The surface this antibody covers is mostly loops, edged by strands, with acidic side chains lying among prolines, arginines and an exposed tyrosine. It belongs to a CBM6 domain-containing protein from Halobacteria, and the sequence shown may be a single domain of that protein.

Target sequence: MSHRANYATLYLGVQLAPERRVLDLDWATNVGDTTDVYEFEVPTDDAQDAYVGLQAFDVGEYGHEIEVNGEPLSGFDIPPNDGWQYWVDTLTDVTLREGTNTLRIRRDPDSRDAFAVGTVTVHWKEPDGSI

The binder is an antibody Fv, whose heavy and light variable domains start as: VH: QVQLQQPGAELVRPGASVKLSCKASGYTFKRYYMNWFKQRPDQGLEWIGRIDPENGDTHYNQKFKDKAILTVDRSSSTAYMQLSSLTSEDSAVYYCTRQKVRRFVVPRLYYWGQGTSVTVSS VL: DVVMTQTPLSLPVSLGDQASISCRSSQTVLQIHGYSSLHWYLQKPGQSPKLLIYKASSQASGVPDRFSGSGSGTDFTLKISRVEAEDLGVYFCSQIGQYSVTFGGGTKLEIK

Predicted starting complex, target first:
């Protein structure tokens, strides 16, 4: 019954924008439609109750995607909002694995929406055993 | 990048069947409905139906429910439409187009195949 | 079933003119978070339809700013502020509902 919270922090600091819609943000380099793949370590194959937190800026439309371990999260939809927001949602369709896990964000290529992503955190519970 | 690849042309005989393909690439195939359309020059665009590649569920325009059967092969990321009992009225260009399936996203059709021209003649 | 009616059927213009195309649905189109599932396409001969405007007023990626859409409920309008030669072709409105997709009959934008 012993479990502990654990987490990983990913510093993206980028924007996803079509060229004509690049946001005037000196801290956020435009990566186009897709971020690099970001890696994080999970020390267990029994991670439970995982969720993701994400700083987002100037999201104009629903429909952007976050991928964990190469799979788009179903139901993950950052709501539109002017300015900064912090969005949290559960990882219901993806299993974290022991060792290296990956995260990537994709802009909806159908739309002209441009937004920025600051810090992303991934949280889970893990066994707090005698190992 | 997203691509929907269709054969350019099919020549078929009246009374036969044809199976049209739409090979998808550049995206997660099971996360998007695949829609099919018929276009004759004098009739504009007619929706035939759509299929959910995740589970095979279909919705058809009633006009086409006895004409078309939609299927998918997830292992090859390919959608298929079989047209049966072909007549000259089935001569048209047939398009596939994907539809994002997301809870709060207004559905729209941004990516289209280039179309398959089906000619039914003896 | 939702019937989409476009007017005019043909719209002759000179290059540089403003153009306006109307679309009416037989019933309120599907709405998600207050946005109408109503879209505008341009089709040129021998090509597949190209999405211009979605959810009534949002420009699709790669679409010039001279295209704008407006309307709600059952009455919708596409406007082109200054027609260019590349804009000539047939324009369609379309609705996408839970159980049906229908297109308007089209409006041909052509040179006078």
């Amino acid at each position: 019954m012993s479990h502990r919270a654990n987490y990983a922090t990913l510093y993206l600091g980028v924007q996803l924008a079509p060229e004509r819609r690049v946001l005037d943000l000196d801290w956020a380099t435009n990566v186009g439609d897709t971020t690099d793949v970001y890696e994080f370590e999970v020390p267990t194959d029994d991670a439970q109750d995982a969720y993701v937190g994400l700083q987002a800026f100037d999201v104009g439309e629903y429909g952007h995607e976050i991928e964990v371990n190469g799979e788009p999260l179903s139901g993950f939809d950052i709501p539109p909002n002017d300015g900064w927001q912090y969005w949290v949602d559960t990882l219901t369709d993806v299993t974290l694995r022991e060792g290296t896990n990956t995260l990537r964000i994709r802009r909806d290529p159908d739309s002209r929406d441009a937004f920025a992503v600051g810090t992303v955190t991934v949280h889970w519970k893990e066994p707090d055993g005698s190992i | 990048q997203v691509q929907l690849q269709q054969p350019g042309a099919e020549l078929v005989r009246p009374g036969a069947s044809v199976k049209l393909s739409c090979k998808a690439s550049g995206y997660t195939f099971k996360r998007y409905y695949m829609n099919w359309f018929k276009q004759r020059p004098d009739q504009g665009l007619e929706w035939i139906g759509r299929i959910d590649p995740e589970n095979g569920d279909t919705h058809y325009n009633q006009k086409f429910k006895d004409k078309a059967i939609l299927t998918v092969d997830r292992s090859s990321s390919t959608a298929y439409m079989q047209l049966s009992s072909l007549t000259s009225e089935d001569s048209a260009v047939y398009y596939c187009t994907r539809q994002k399936v997301r809870r709060f996203v207004v559905p729209r059709l941004y990516y289209w195949g280039q179309g398959t021209s089906v000619t039914v003649s003896s | 079933d939702v019937v989409m009616t476009q007017t005019p059927l043909s719209l002759p213009v000179s290059l540089g003119d403003q153009a306006s195309i109307s679309c009416r649905s037989s019933q309120t189109v599907l709405q998600i978070h207050g946005y109408s599932s109503l879209h505008w396409y341009l089709q040129k001969p021998g090509q597949s339809p190209k999405l211009l405007i979605y959810k009534a007023s949002s420009q699709a990626s790669g679409v010039p700013d001279r295209f704008s859409g407006s309307g709600s409920g059952t009455d919708f309008t596409l406007k082109i502020s200054r027609v260019e030669a590349e804009d000539l072709g047939v324009y369609f409105c379309s609705q996408i509902g839970q159980y049906s997709v229908t297109f308007g009959g089209g409006t041909k934008l052509e040179i006078k």

All structures and binding effects described here come from computation rather than measurement. Numbering runs sequentially along each chain, with no antibody numbering scheme, and heavy or light always marks a binder residue. Each candidate is made from the best design so far and compared with it.

The first candidate carries heavy Y110V, and its predicted interaction loses strength against the starting design. The tyrosine, in CDR-H3, rests against target D110. With valine the complex cannot be placed confidently, so there are no new contacts to inspect, though a short, branched side chain may simply lack the reach of the ring. Tyrosine stays.

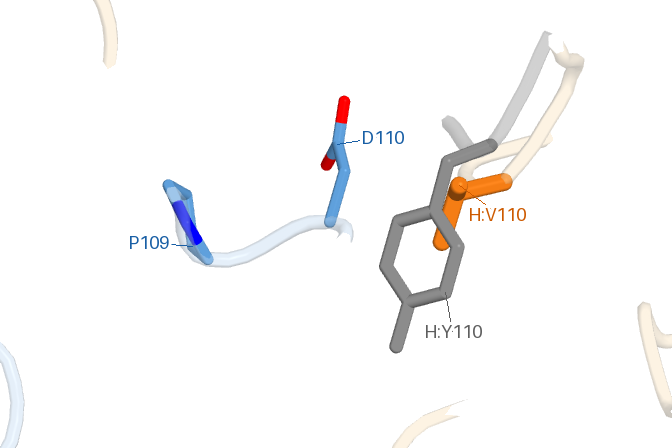
Heavy Y110V beside target P109 and D110, with the old side chain in gray, the new one in orange and target residues in blue. The close-ups each come from a single predicted structure, whose polar contacts are dashed; a bond that most other predictions lack is treated as absent in the text.

With heavy Y111F/light Y54E, the binder is predicted to be far looser. Heavy Y111 in CDR-H3 lies against target P109, while light Y54, a framework residue, hydrogen-bonds to target E61 and presses on E61 and S111. No reliable arrangement emerges after the edits. Placing a glutamate beside target E61 plausibly causes repulsion, but this pair cannot separate that from the loss of the heavy Y111 hydroxyl. Both edits are discarded.

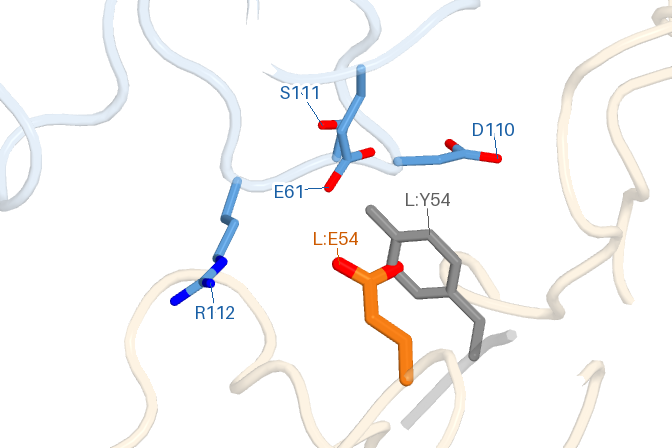
Light Y54E with target E61, D110, S111 and R112.

Next comes heavy Y32W/K100H, and modelled binding drops sharply. Heavy Y32 in CDR-H1 hydrogen-bonds to target E65. Heavy K100 in CDR-H3 hydrogen-bonds to the backbone of target G63 and forms a salt bridge, a close pairing of opposite charges, with target D108. Where the replacements sit is uncertain. Histidine is shorter than lysine and mostly neutral, and tryptophan is bulkier than tyrosine, so either could be responsible. Neither is kept.

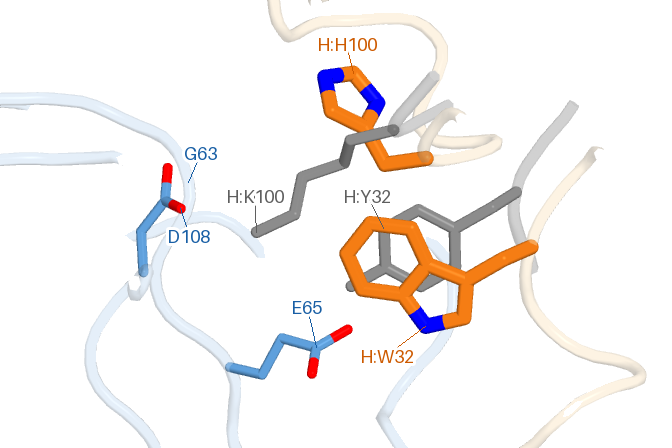
Heavy Y32W/K100H with target G63, E65 and D108.

The interaction made by heavy R108T/light S58G is predicted to lose a great deal of strength. Heavy R108 in CDR-H3 forms salt bridges with target D108 and D110, whereas light S58 in CDR-L2 only grazes target E61. The edited complex has no trustworthy geometry. Losing the arginine's charge looks the likelier cause, although glycine could also loosen the light loop. The starting design stands.

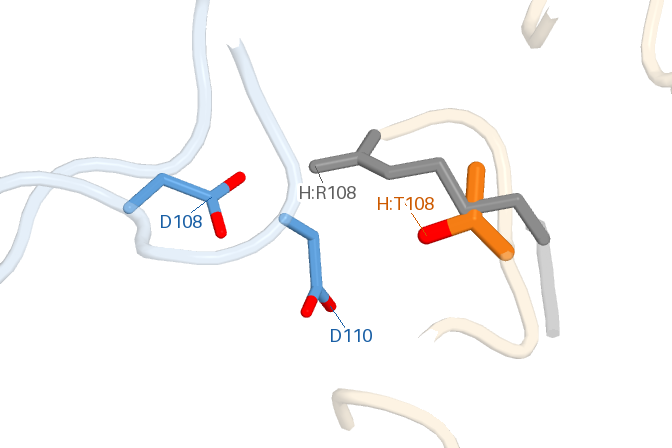
Heavy R108T with target D108 and D110.

Heavy R102G/F104H gives a binder expected to be much looser. Heavy R102 in CDR-H3 lies across target G63, hydrogen-bonds to the backbones of target H64 and F76, and pairs with target E65 and D77. Nearby, heavy F104 leans on target Y62. The new contacts cannot be assigned, but glycine has no side chain with which to rebuild the arginine's network. The histidine's share of the loss is unknown, and the pair is dropped.

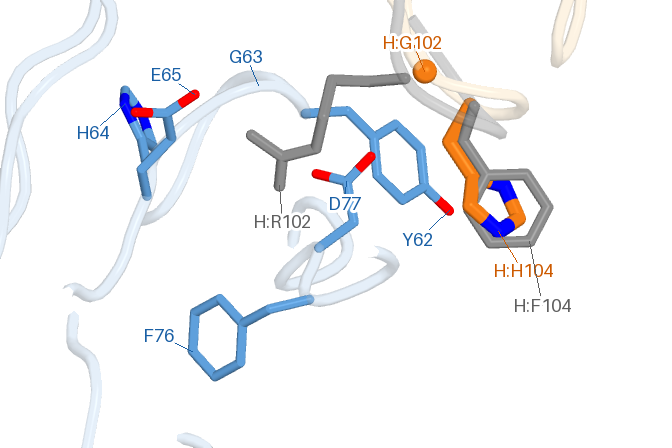
Heavy R102G/F104H with target Y62, G63, H64, E65, F76 and D77.

When heavy F104W is tried, computed binding holds about steady. Tryptophan sits against target Y62 just as phenylalanine does. The larger ring finds no additional partner, which suggests that there is room here but little reward for more aromatic surface. The edit is not carried forward.

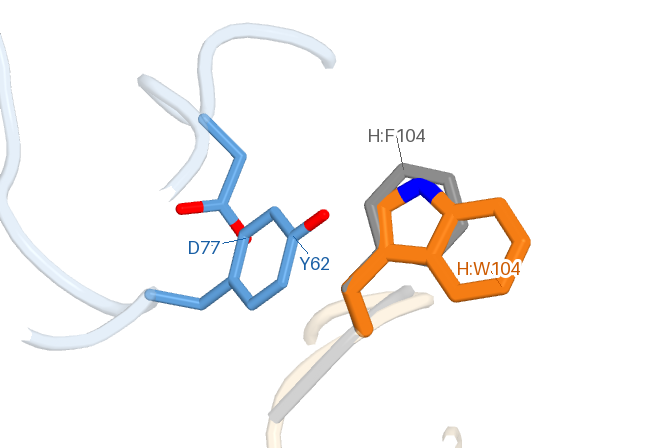
Heavy F104W with target Y62 and D77.

With light H33Y, the predicted interaction weakens. The histidine, in CDR-L1, makes only glancing contact with target Y62, and the tyrosine version yields no dependable placement. So slight a contact does not explain the loss. Histidine is retained.

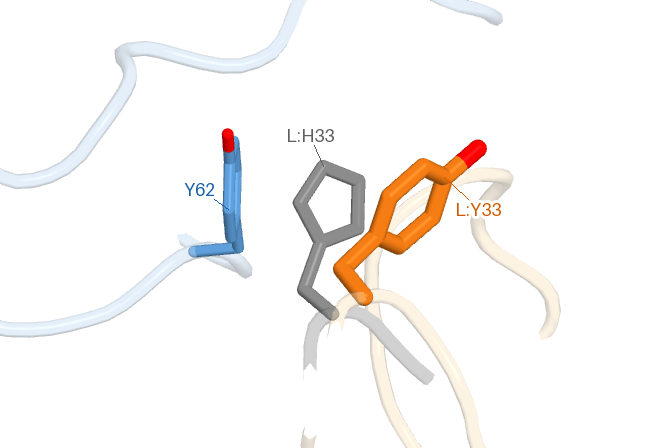
Light H33Y with target Y62.

Light S61D makes a binder predicted to be tighter. This CDR-L2 serine shares a backbone-to-backbone hydrogen bond with target D110, while the aspartate instead rests on target P18. The change spreads: heavy K100 settles against target G63 and D108, and heavy R108 moves a salt bridge from target D110 to E61. Heavy T28 leaves target P72, and heavy Y32 loses its hydrogen bond to target E65.

The gain may come from this resettling, or from bringing a negative charge near target arginines such as R112, although the aspartate shows no salt bridge. This candidate becomes the best design so far.

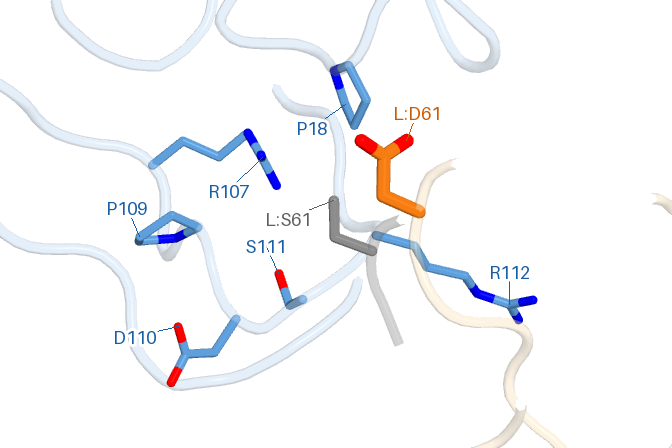
Light S61D with target P18, R107, P109, D110, S111 and R112.

On that background comes heavy F104N/light S58T, and modelled binding rises. Heavy F104 by now touches target Y62 and D77, and the smaller, polar asparagine keeps only the Y62 contact. Light S58 just brushes target R112, whereas threonine, with its extra methyl group, packs against it. Closer packing there could help, as could removing a hydrophobic ring from beside an aspartate, but neither edit can be credited alone. Both are carried forward.

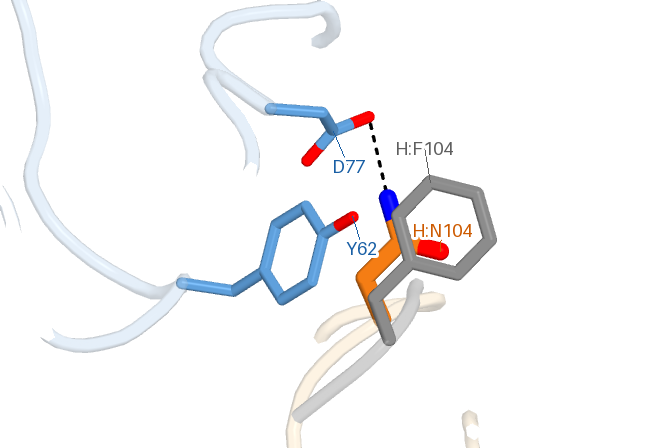
Heavy F104N with target Y62 and D77.

The interaction made by heavy Y32F/R102F loses much of its predicted strength. Heavy Y32 now scarcely reaches target D110, while heavy R102 hydrogen-bonds to the backbones of target G63, H64 and F76 and keeps its salt bridges to target E65 and D77. The candidate has no convincing bound structure. Phenylalanine offers neither charge nor hydrogen-bond donors, making the loss of arginine the main suspect. The pair is set aside.

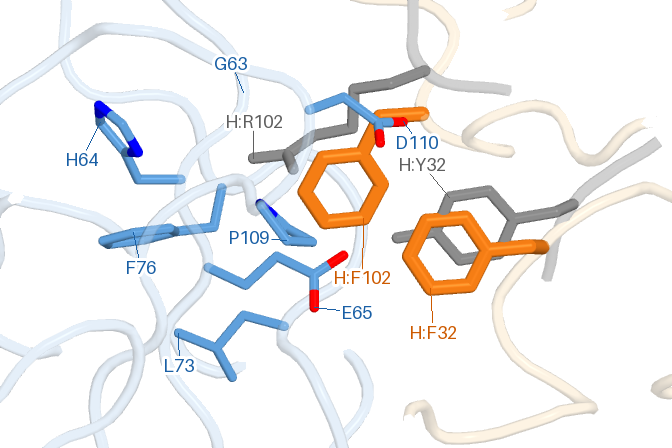
Heavy Y32F/R102F with target G63, H64, E65, F76 and D110.

Heavy R102G on its own leaves the binder looser, by prediction, than the best design so far. Glycine makes no lasting contact, so the arginine's backbone hydrogen bonds and salt bridges vanish. Elsewhere, heavy K30 gains a salt bridge to target E71, and the backbone of light G62 loses a hydrogen bond to target R20. This single edit shows that the arginine matters in its own right, and that a new charge pair elsewhere apparently cannot make up for it. Arginine stays.

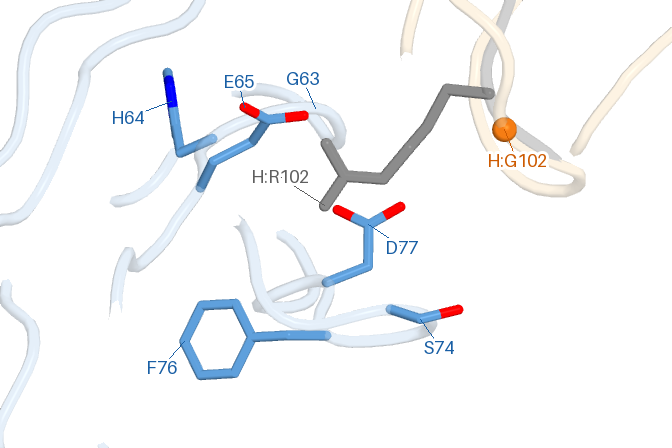
Heavy R102G with target G63, H64, E65, S74, F76 and D77.

Light D61R is tried, and computed binding drops. The aspartate lies against target P18 and R112. Arginine keeps the P18 contact and adds a salt bridge to target D33 and a hydrogen bond to the backbone of target P109, but it also brings its positive charge close to target R107. Repulsion may outweigh the new bonds, a reason to check a residue's charged neighbours as well as its partners. Aspartate is kept.

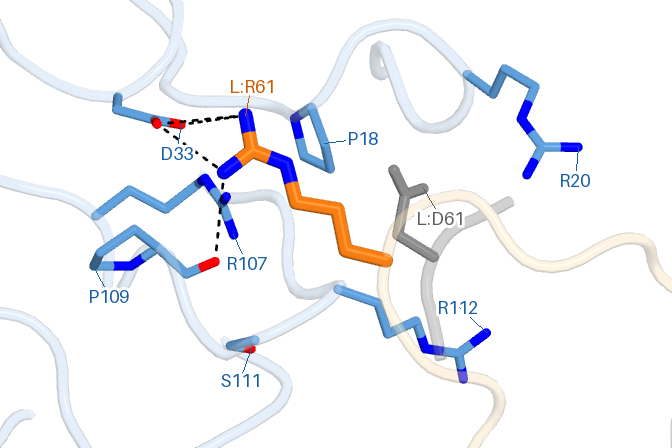
Light D61R with target P18, D33, R107, P109 and R112.

With light Y54Q, the modelled interaction weakens greatly. The tyrosine lies against target E61 and S111 and hydrogen-bonds to both E61 and the backbone of target R112. Glutamine holds no stable contact. Light D61 gains a salt bridge to target R20 but leaves target P18, heavy Y111 leaves target P109, and heavy R102 loses its hydrogen bond to target G63. The ring seems to help seat both chains, and it stays.

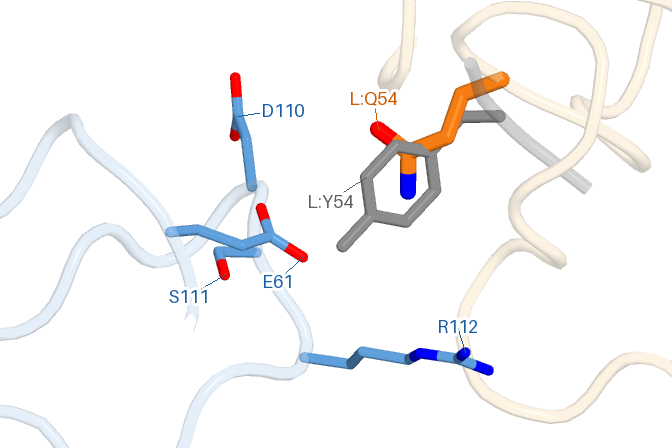
Light Y54Q with target E61, D110, S111 and R112.

Light Y54D gives a binder expected to be far looser. In place of the tyrosine's packing and hydrogen bonds, it offers a short acidic side chain near target E61, and the complex cannot be modelled with confidence. Repulsion may contribute, but neutral glutamine also fares badly, so the missing ring and hydroxyl are the better common explanation. The edit is rejected.

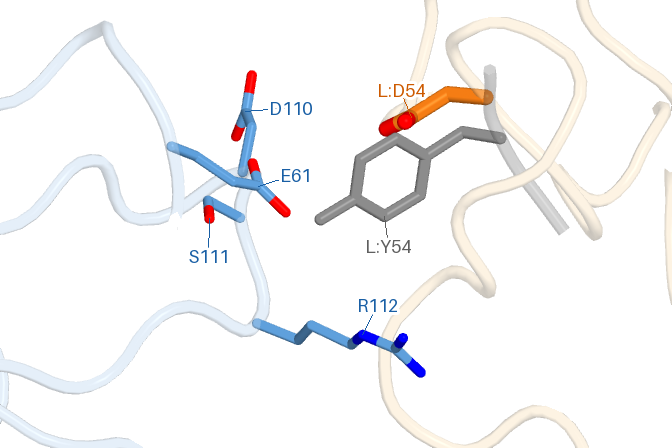
Light Y54D with target E61, D110, S111 and R112.

Heavy T28F is tried, and predicted binding rises. In the best design so far, this CDR-H1 threonine has no persistent contact, whereas phenylalanine reaches target E67 and P72. Heavy R31 also gains a hydrogen bond to the backbone of target P72, while heavy R102 gives up its bond to the backbone of target G63. Aromatic rings often sit well on proline, which probably lets an idle position extend the interface. The edit is carried forward.

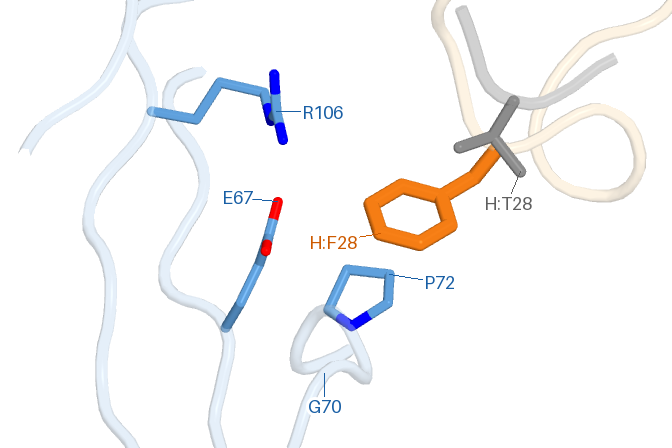
Heavy T28F with target E67, G70, P72 and R106.

The interaction made by heavy Y110K/light D61S loses predicted strength against the best design so far. Lysine keeps the tyrosine's contact with target D110 and hydrogen-bonds to the backbone of target P109, as heavy Y111 now does too. Serine touches target P18 and R112 just as aspartate does. However, heavy K100 loses its salt bridge to target D108, and light Y54 comes away from target S111. Both positions have been sensitive to single edits, so either change could account for the loss, and neither is kept.

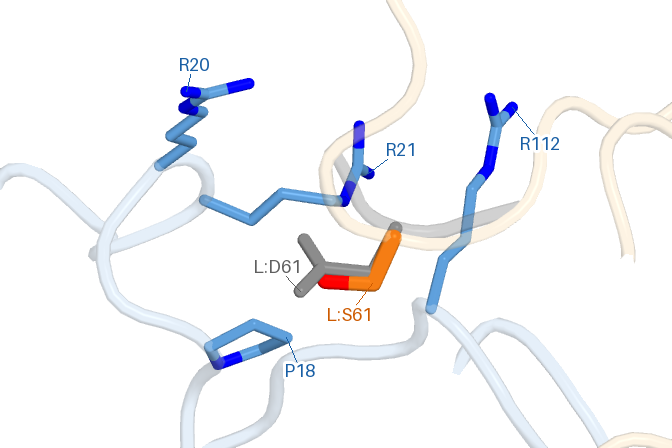
Light D61S with target P18, R20, R21 and R112.

With heavy Y32F alone, the binder is predicted to be about on par with the best design so far. Either ring only skims target D110, so the hydroxyl appears dispensable in this setting. That supports the inference that heavy R102F drives the large loss when the two are paired. Tyrosine remains.

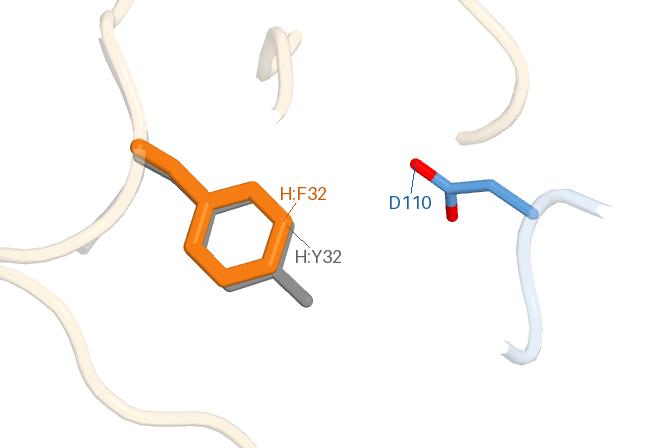
Heavy Y32F with target D110.

The best design overall carries heavy T28F/F104N and light S58T/S61D. It is predicted to bind far better than the starting design, and its interface is modelled with confidence.

Final sequences: VH: QVQLQQPGAELVRPGASVKLSCKASGYFFKRYYMNWFKQRPDQGLEWIGRIDPENGDTHYNQKFKDKAILTVDRSSSTAYMQLSSLTSEDSAVYYCTRQKVRRNVVPRLYYWGQGTSVTVSS VL: DVVMTQTPLSLPVSLGDQASISCRSSQTVLQIHGYSSLHWYLQKPGQSPKLLIYKASTQADGVPDRFSGSGSGTDFTLKISRVEAEDLGVYFCSQIGQYSVTFGGGTKLEIK

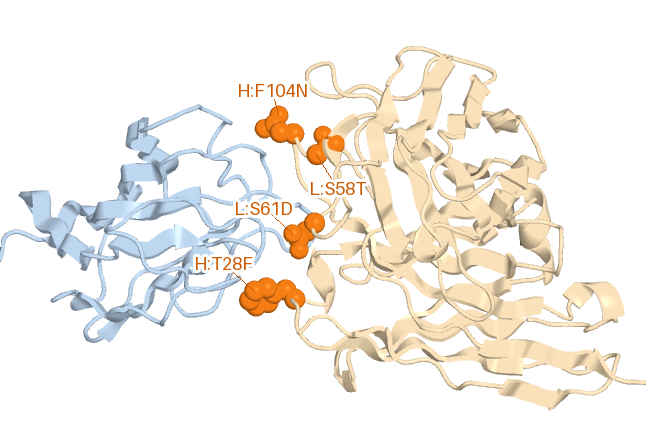
The whole final complex, with the target in pale blue, the binder in pale orange and the side chains that differ from the start as orange spheres.

Against this target, the predictions favor a positively charged CDR-H3 laid over the acidic loops. In the final model, heavy R102 pairs with target E65 and D77 while bonding to the nearby backbone, and heavy K100 pairs with target E65 and D108. Heavy R98 meets target D110, and heavy R108 joins light K55 at target E61. Of these basic residues, only heavy R102 is tested by an edit of its own.

Around that core, the predictions favor rings: tyrosine at light 54 against target E61 and S111, tyrosine at heavy 110 against target D110, and phenylalanine at heavy 28 over target P72. Near target P18 and R112 the charge preference reverses, and aspartate suits light 61. Threonine at light 58 and asparagine at heavy 104 are favored as a pair, while extra bulk at heavy 104 or removing the hydroxyl of heavy Y32 makes little difference. The predictions argue against stripping positive charge from CDR-H3, exchanging light Y54 or heavy Y110 for small side chains, enlarging light H33 to tyrosine, or placing arginine at light 61 among the target's own arginines.